# Shaping a minibinder against a TonB-dependent receptor

The starting design is a 94-residue minibinder that rests a helix and a long loop against a TonB-dependent receptor from a Flavobacteriaceae bacterium. Nothing here is measured in a laboratory: structures and outcomes alike are computed.

Target sequence, possibly a single domain: MKISTKTRMIIATCLILTASISYSQQLITGNILDDSGKQIAFASVIEPETSFGTTTNKKGEFTLNIKKLPTKVTISSLNHIQKTIVVNSTENITVILQNRKKKKSSKE

Starting design: SEIEDYEKYLEEVEEFLEEELEEIEKNESYPALDNPELGIPFTIPYPQGENYGPGPQFKFDYKEYEKMSLKERIKLARKQLKEAKKKLKELKAQ

Predicted starting complex, target first:
Amino acid sequence: MKISTKTRMIIATCLILTASISYSQQLITGNILDDSGKQIAFASVIEPETSFGTTTNKKGEFTLNIKKLPTKVTISSLNHIQKTIVVNSTENITVILQNRKKKKSSKE
Amino acid sequence: SEIEDYEKYLEEVEEFLEEELEEIEKNESYPALDNPELGIPFTIPYPQGENYGPGPQFKFDYKEYEKMSLKERIKLARKQLKEAKKKLKELKAQ
Repeated sequence: MKISTKTRMIIATCLILTASISYSQQLITGNILDDSGKQIAFASVIEPETSFGTTTNKKGEFTLNIKKLPTKVTISSLNHIQKTIVVNSTENITVILQNRKKKKSSKE
Repeated sequence: SEIEDYEKYLEEVEEFLEEELEEIEKNESYPALDNPELGIPFTIPYPQGENYGPGPQFKFDYKEYEKMSLKERIKLARKQLKEAKKKLKELKAQ
């Protein structure tokens, strides 16, 4: 299957225009670690104000496109305590999540 | 591999959700809403083409999610889990 030349040109033009328009947009990057320093994959990173989010890759890294700083970012991951931070700059951010403690009153 | 890592993650999510649902059914007054200690992921990453990890940015209505009960959040996560598993099967069959 082929994508037509006109369709390819339209897509390329939209990408160029989008880059120009999004020149005022900002990217924040970061990584998410647990309390032992281990990278957390598949964590959700959400900007509540805009309702946009992303997830971390295998190395615990994320990239989130935001409109302005400062902004709040809320991080959630399976079996970890969720955390909300305020992001004040575009510099790479390191966020540490605490592991959730399961109820341990089970009998033996 | 990334596929195996992703599959293992989905199994862990499924096990987690089954355990939490049992706890809620035992204790209906379980404090849920703004309890950050629950450890429920907001969303389950959806497979994106040949990459089975984190995808591009997605829309997640956090204001609506904040209003959901714990049961509703678990049901949402279970639905997302089923969709992720189905998509993964389709991509692996290519």

The binder's first helix lays Tyr6, Tyr9, Val13 and Phe16 along target Phe42 and Leu78, while its Glu20 forms a salt bridge with target Arg100. The loop makes backbone hydrogen bonds and sets the binder's own Phe42 against target Ser44, Ile46, Thr74, Ser76 and Gln82. Farther along, binder Phe58 and Phe60 meet target Ile46, and binder Tyr62 meets target Pro48.

Each step edits the working design, the best so far, and is compared with it. Edited residues always belong to the binder.

## The loop along the target's strands

What happens with Leu38Val/Phe58Asn? The prediction comes out about level, so the working design stays. Val38 keeps the hydrogen bond to target Arg100, which uses the binder's backbone. Asn58 gives up the phenyl ring's contacts with target Ile46 and Gly53 through Thr55, suggesting that the ring is dispensable, although small gains elsewhere may compensate.

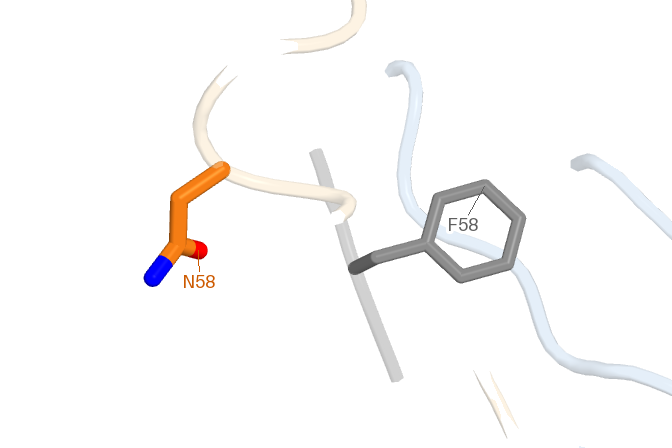
Phe58Asn is shown with the old binder laid onto the new pose and no target residue near enough to draw; close-ups color old side chains gray, new ones orange and target residues blue. Only one of the repeated predictions is pictured each time, with dashes for its possible hydrogen bonds; a bond that most other predictions lack is treated as absent in the text.

How does Glu20Asp/Thr43Arg/Phe58Tyr fare? It comes out roughly even and is not kept. The shorter Asp20 still pairs with target Arg100. Arg43 loses a backbone hydrogen bond to target Ser44, while Tyr58 leaves target Ile46 but bonds to the backbone of target Thr54.

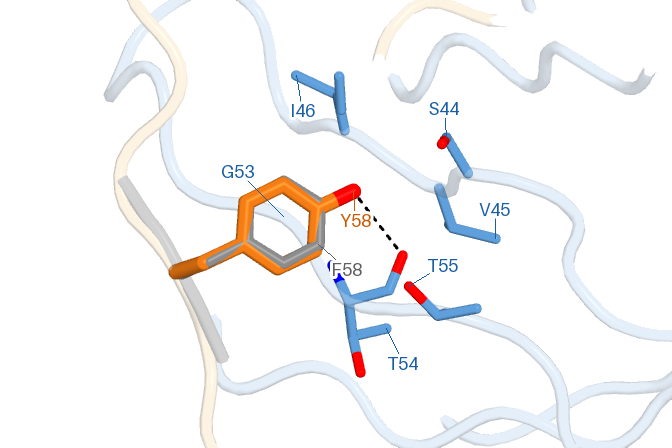
Phe58Tyr is shown near target Ile46, Gly53, Thr54 and Thr55.

## The first helix and the neighboring loop

What does Tyr6Leu/Tyr9Arg/Phe16Arg do? It comes out far behind in the prediction and is dropped. Leu6 and Arg9 still reach target Phe42, but Arg9 loses target Leu78, and Arg16 puts a positive charge beside target Arg100. The pose shifts, and the loop loses backbone bonds to target Asn79 and Arg100. Charge repulsion and lost aromatic surface are both plausible causes.

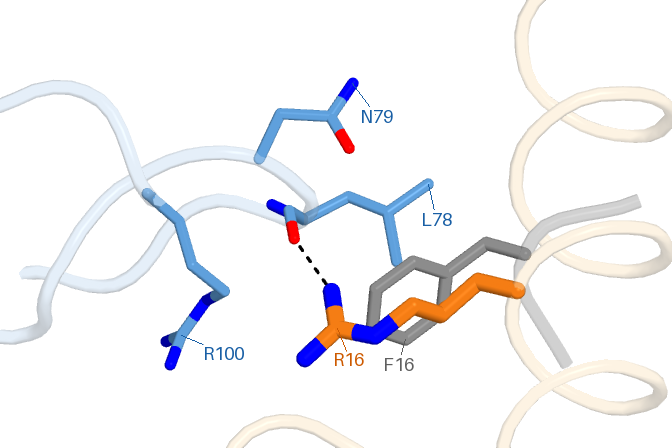
Phe16Arg is shown beside target Leu78, Asn79 and Arg100.

And Glu19Val/Tyr52Asn/Phe58Ile? The prediction hardly moves, and the working design stands. Glu19 and Tyr52 only graze target Lys102 and Phe42, respectively, so little is lost when their replacements let go. Ile58 retains most of the ring's contacts, including target Ile46.

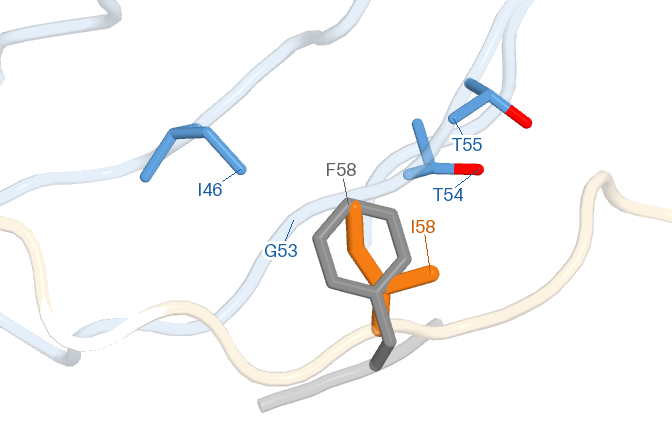
Phe58Ile is shown with target Ile46, Gly53, Thr54 and Thr55.

Where does Tyr6Phe/Glu12Leu/Phe58Leu land? It comes out about level and is set aside. Phe6 meets target Phe42 as tyrosine does, so the hydroxyl seems unnecessary. Leu12, like the glutamate, only brushes target Leu78, and Leu58 keeps the backbone bond to target Gly53.

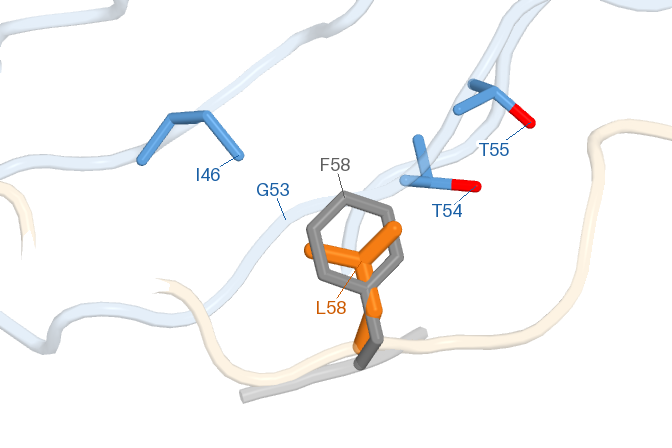
Phe58Leu is shown with target Ile46, Gly53, Thr54 and Thr55.

What comes of Tyr9Phe/Gly55His? The prediction is essentially unchanged, and neither edit stays. Phe9 holds target Phe42 but loses target Leu78, apparently at little cost. His55 makes no lasting contact where glycine only skims target Thr54.

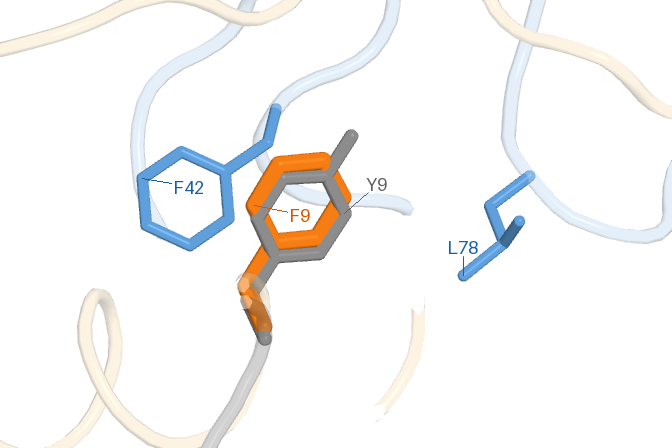
Tyr9Phe is shown beside target Phe42 and Leu78.

How does Val13Trp/Glu20Ala/Tyr62Trp compare? It comes out behind and is discarded. The tryptophans keep the old contacts with target Leu78 and Pro48, and Trp62 adds target Thr74. Ala20, however, cannot form the salt bridge to target Arg100, and loop bonds to target Asn79 and Ser76 disappear. Either the missing charge or the added bulk could be responsible.

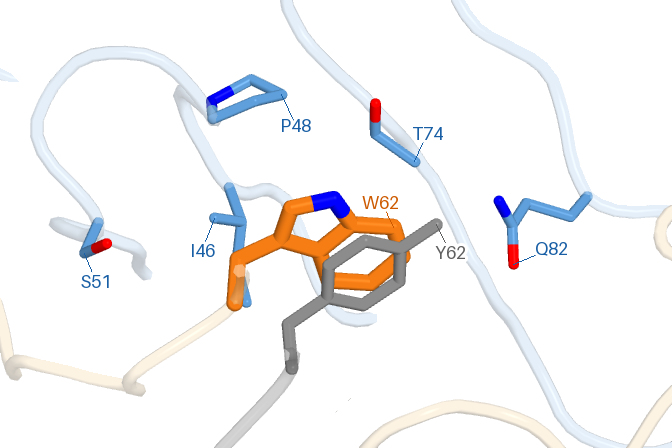
Tyr62Trp is shown among target Ile46, Pro48, Ser51, Thr74 and Gln82.

What follows from Phe16Ile/Pro41Phe? The prediction puts it far behind, so the working design remains. Ile16 reaches target Leu78 but not the Asn79 and Arg100 that phenylalanine also spans. In the loop, Phe41 moves from target Leu78 to Ser76, and binder Phe42 loses target Ser44 and Thr74. Proline restricts the backbone, so its removal may unsettle the loop.

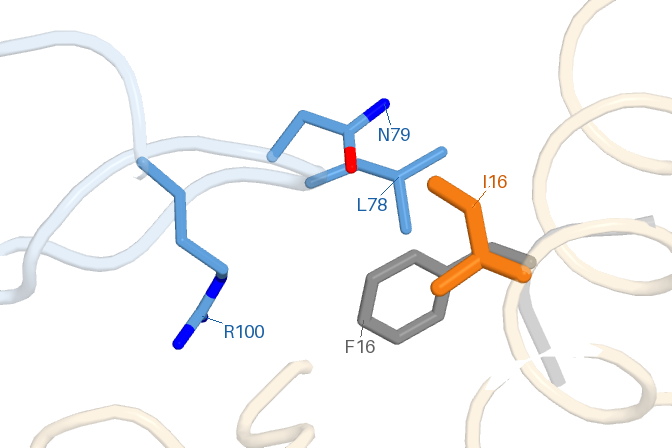
Phe16Ile is shown beside target Leu78, Asn79 and Arg100.

## The loop and the residues flanking it

What about Thr43Tyr/Gly53Leu/Phe58Asn? It comes out ahead in the prediction and becomes the working design. Where threonine offers a backbone bond to target Ser44, Tyr43 lies against target Ser44 and Ile46 and bonds to the backbone of target Thr54. The pose shifts, and binder Tyr52 engages target Phe42 and Thr55, while Leu53 and Asn58 make no stable contact.

Tyrosine, with a ring and a hydroxyl, suits this partly hydrophobic, partly polar patch and seems to take over from Phe58. Asn58 brings no gain in its earlier pairing, which points toward Tyr43 or Leu53, but neither is tested alone.

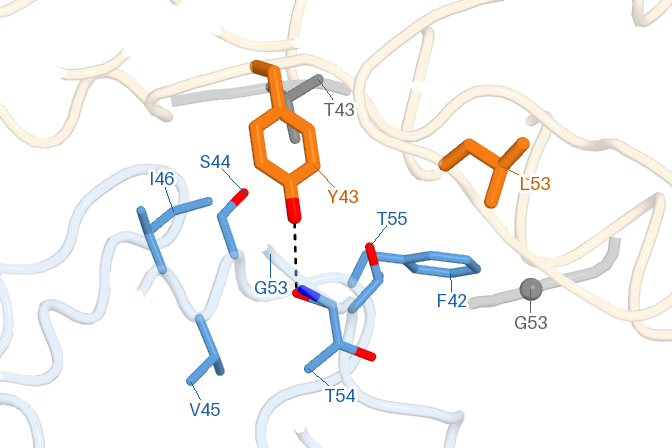
Thr43Tyr and Gly53Leu are shown with target Phe42, Ser44, Ile46, Thr54 and Thr55.

How does Phe16Met/Glu37Ile/Phe60Arg turn out? It falls far behind in the prediction and is not adopted. Met16 retains only target Leu78, Ile37 moves from target Ile81 to Leu78, and Arg60 trades target Ile46 for a backbone bond to target Ser51. The pose shifts and the salt bridge to target Arg100 breaks. As in the other steps replacing Phe16, binder Gly39 loses its bond to target Asn79, hinting that the ring supports the loop.

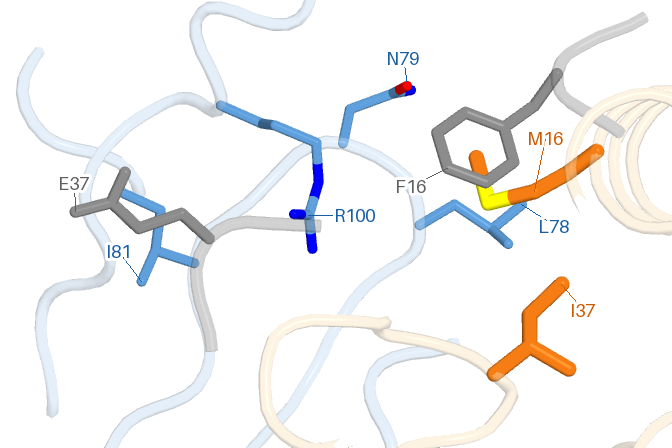
Phe16Met and Glu37Ile are shown with target Leu78, Asn79, Ile81 and Arg100.

What is the effect of Glu12Ile/Tyr62Leu? It comes out about even, leaving the working design as it is. Position 12 remains marginal to target Leu78. Leu62 loses target Ile46 and Ser51 but covers target Pro48 and Thr74, and binder Phe60 picks up a backbone bond to target Ser51. A smaller hydrophobic residue appears adequate here.

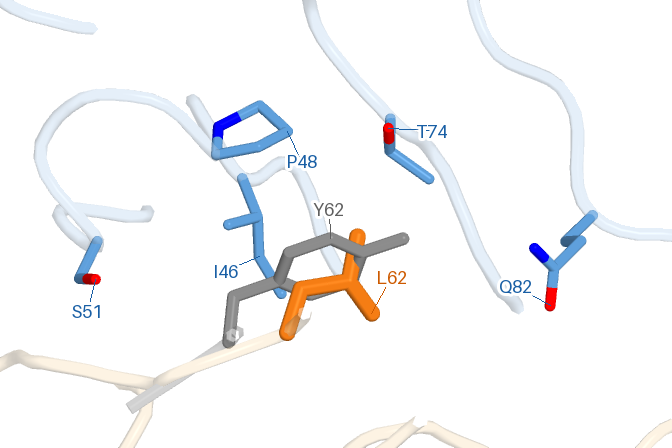
Tyr62Leu is shown among target Ile46, Pro48, Ser51, Thr74 and Gln82.

Where does Pro31Ala/Leu38Val stand? The pair comes out ahead, and both edits enter the working design. Position 31, in the second helix, has no steady target contact before or after, and Val38 preserves the backbone bond to target Arg100. Binder Phe42 gains target Ile75, but it also does so in the level first step, so the contacts do not explain the improvement.

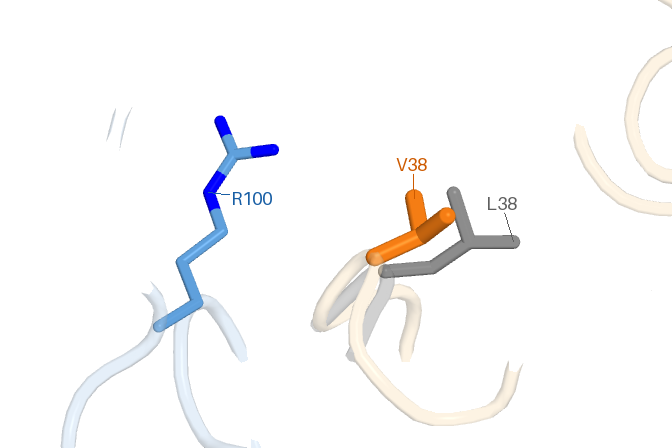
Leu38Val is shown beside target Arg100.

And Lys26Glu/Gln57Glu? The prediction stays about level, and the edits are left out. Neither position engages the target before or after, which probably explains why the added negative charge matters little.

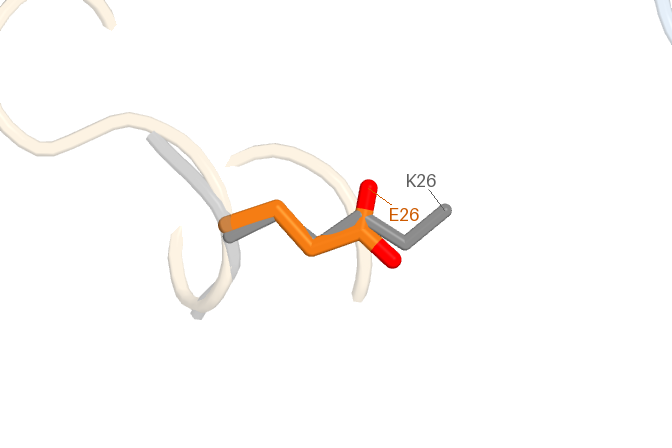
Lys26Glu is shown with no target residue near enough to draw.

## The helix's charges and the loop's side chains

What does Asp5Phe/Glu20Gly bring? It comes out far behind in the prediction and is dropped. Asp5, initially salt-bridged to target Lys58, is only loosely in contact in the working design, and Phe5 lies against target Ala41, Phe42 and Lys58. Gly20 loses the salt bridge to target Arg100, and binder Tyr52 lets go of target Thr55. Removing the acid fits the earlier setback with alanine, and glycine may also weaken the helix.

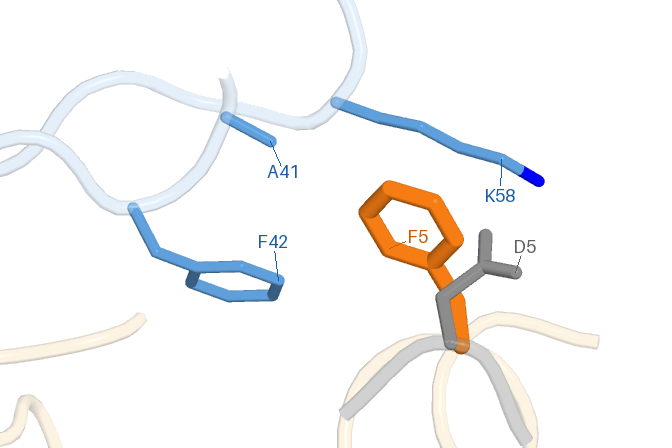
Asp5Phe is shown with target Ala41, Phe42 and Lys58.

How does Phe60Ser/Tyr62Leu do? It comes out behind, so the working design holds. Both positions lose target Ile46, and binder Tyr43 loses its bond to target Thr54. Since Leu62 is tolerated in an earlier step, the likelier cause is Ser60, too small and polar to cover an isoleucine.

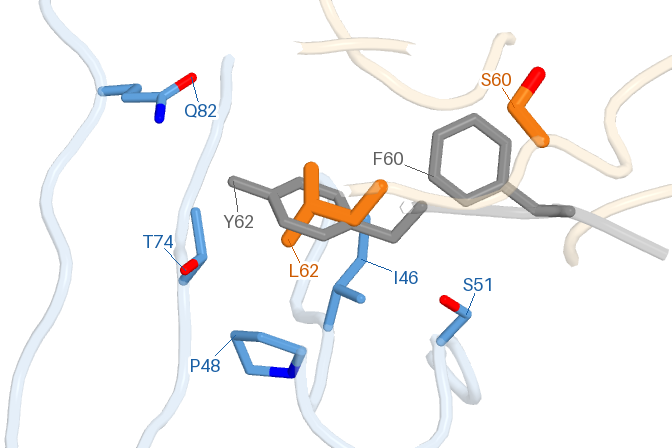
Tyr62Leu and Phe60Ser are shown with target Ile46, Pro48, Ser51 and Thr74.

What becomes of Tyr9Val/Glu37Leu/Phe42Asn? The prediction leaves it far behind, and it is discarded. The binder cannot be placed reliably, so its new contacts are unknown. The edits replace Tyr9 at target Phe42 and Leu78, Glu37 at target Ile81, and the ring that spans target Ser44, Ile46, Thr74 through Ser76 and Gln82. Losing that broad anchor is a plausible cause, though it is not isolated.

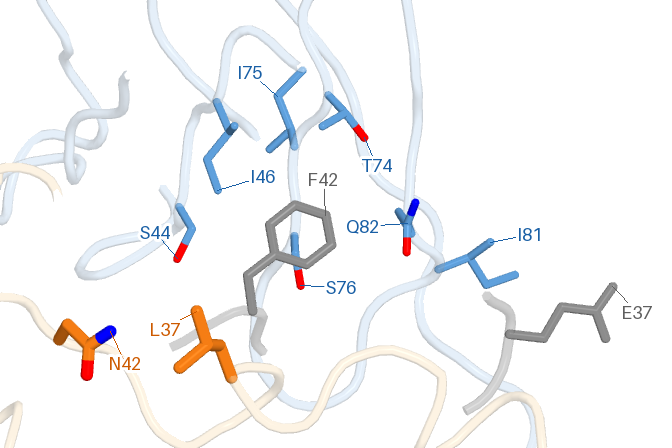
Phe42Asn and Glu37Leu are shown laid onto the earlier design's pose, near target Ile46, Thr74, Ser76, Ile81 and Gln82.

What happens with Ile40Tyr/Phe60Leu? It comes out far behind and is not kept. Tyr40 loses the backbone bond to target Ser76, merely grazing the stretch from there to Asn79, and Leu60 loses target Ile46. Loop bonds to target Gln82 and Arg100 also vanish, suggesting that the bulkier tyrosine displaces the loop.

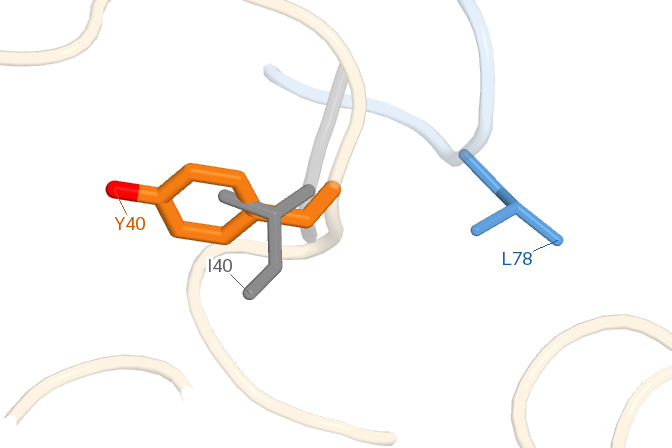
Ile40Tyr is shown beside target Leu78.

## The interface as a whole

The best design carries Pro31Ala/Leu38Val/Thr43Tyr/Gly53Leu/Phe58Asn. It comes out far ahead of the start in the prediction, with a confidently modelled interface.

Its sequence: SEIEDYEKYLEEVEEFLEEELEEIEKNESYAALDNPEVGIPFYIPYPQGENYLPGPQNKFDYKEYEKMSLKERIKLARKQLKEAKKKLKELKAQ

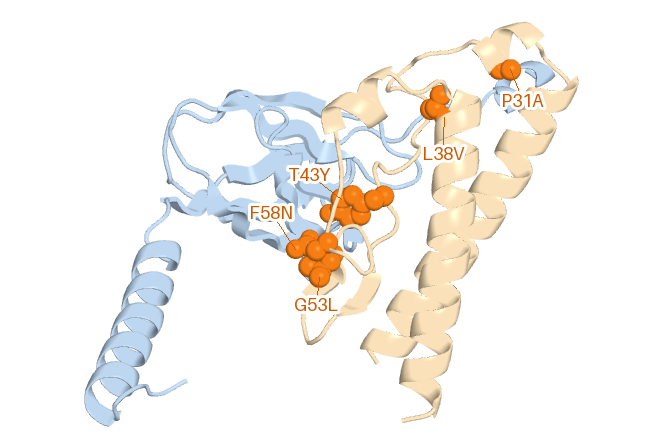
The final complex shows the target in pale blue and the binder in pale orange, with side chains that differ from the start as orange spheres.

Most of the evidence comes from combined edits, so individual preferences are inferences. Along the binder's helix, the predictions favor aromatic rings at positions 6 and 9 against target Phe42, phenylalanine at 16 across target Leu78, Asn79 and Arg100, and an acid at 20 to pair with target Arg100.

In the loop, they favor keeping Ile40 and Pro41, along with the backbone bonds to target Ser76, Asn79, Gln82 and Arg100. Around target Ile46 they favor binder Phe42, Tyr43 and Phe60, with a hydrophobic residue at 62 over target Pro48. Binder positions 12 and 58 tolerate variety.

The changes to avoid, by these predictions, are a positive charge beside target Arg100, removal of the acid that pairs with it, extra bulk at binder positions 40 and 41, and replacement of the phenylalanines at 16, 42 and 60.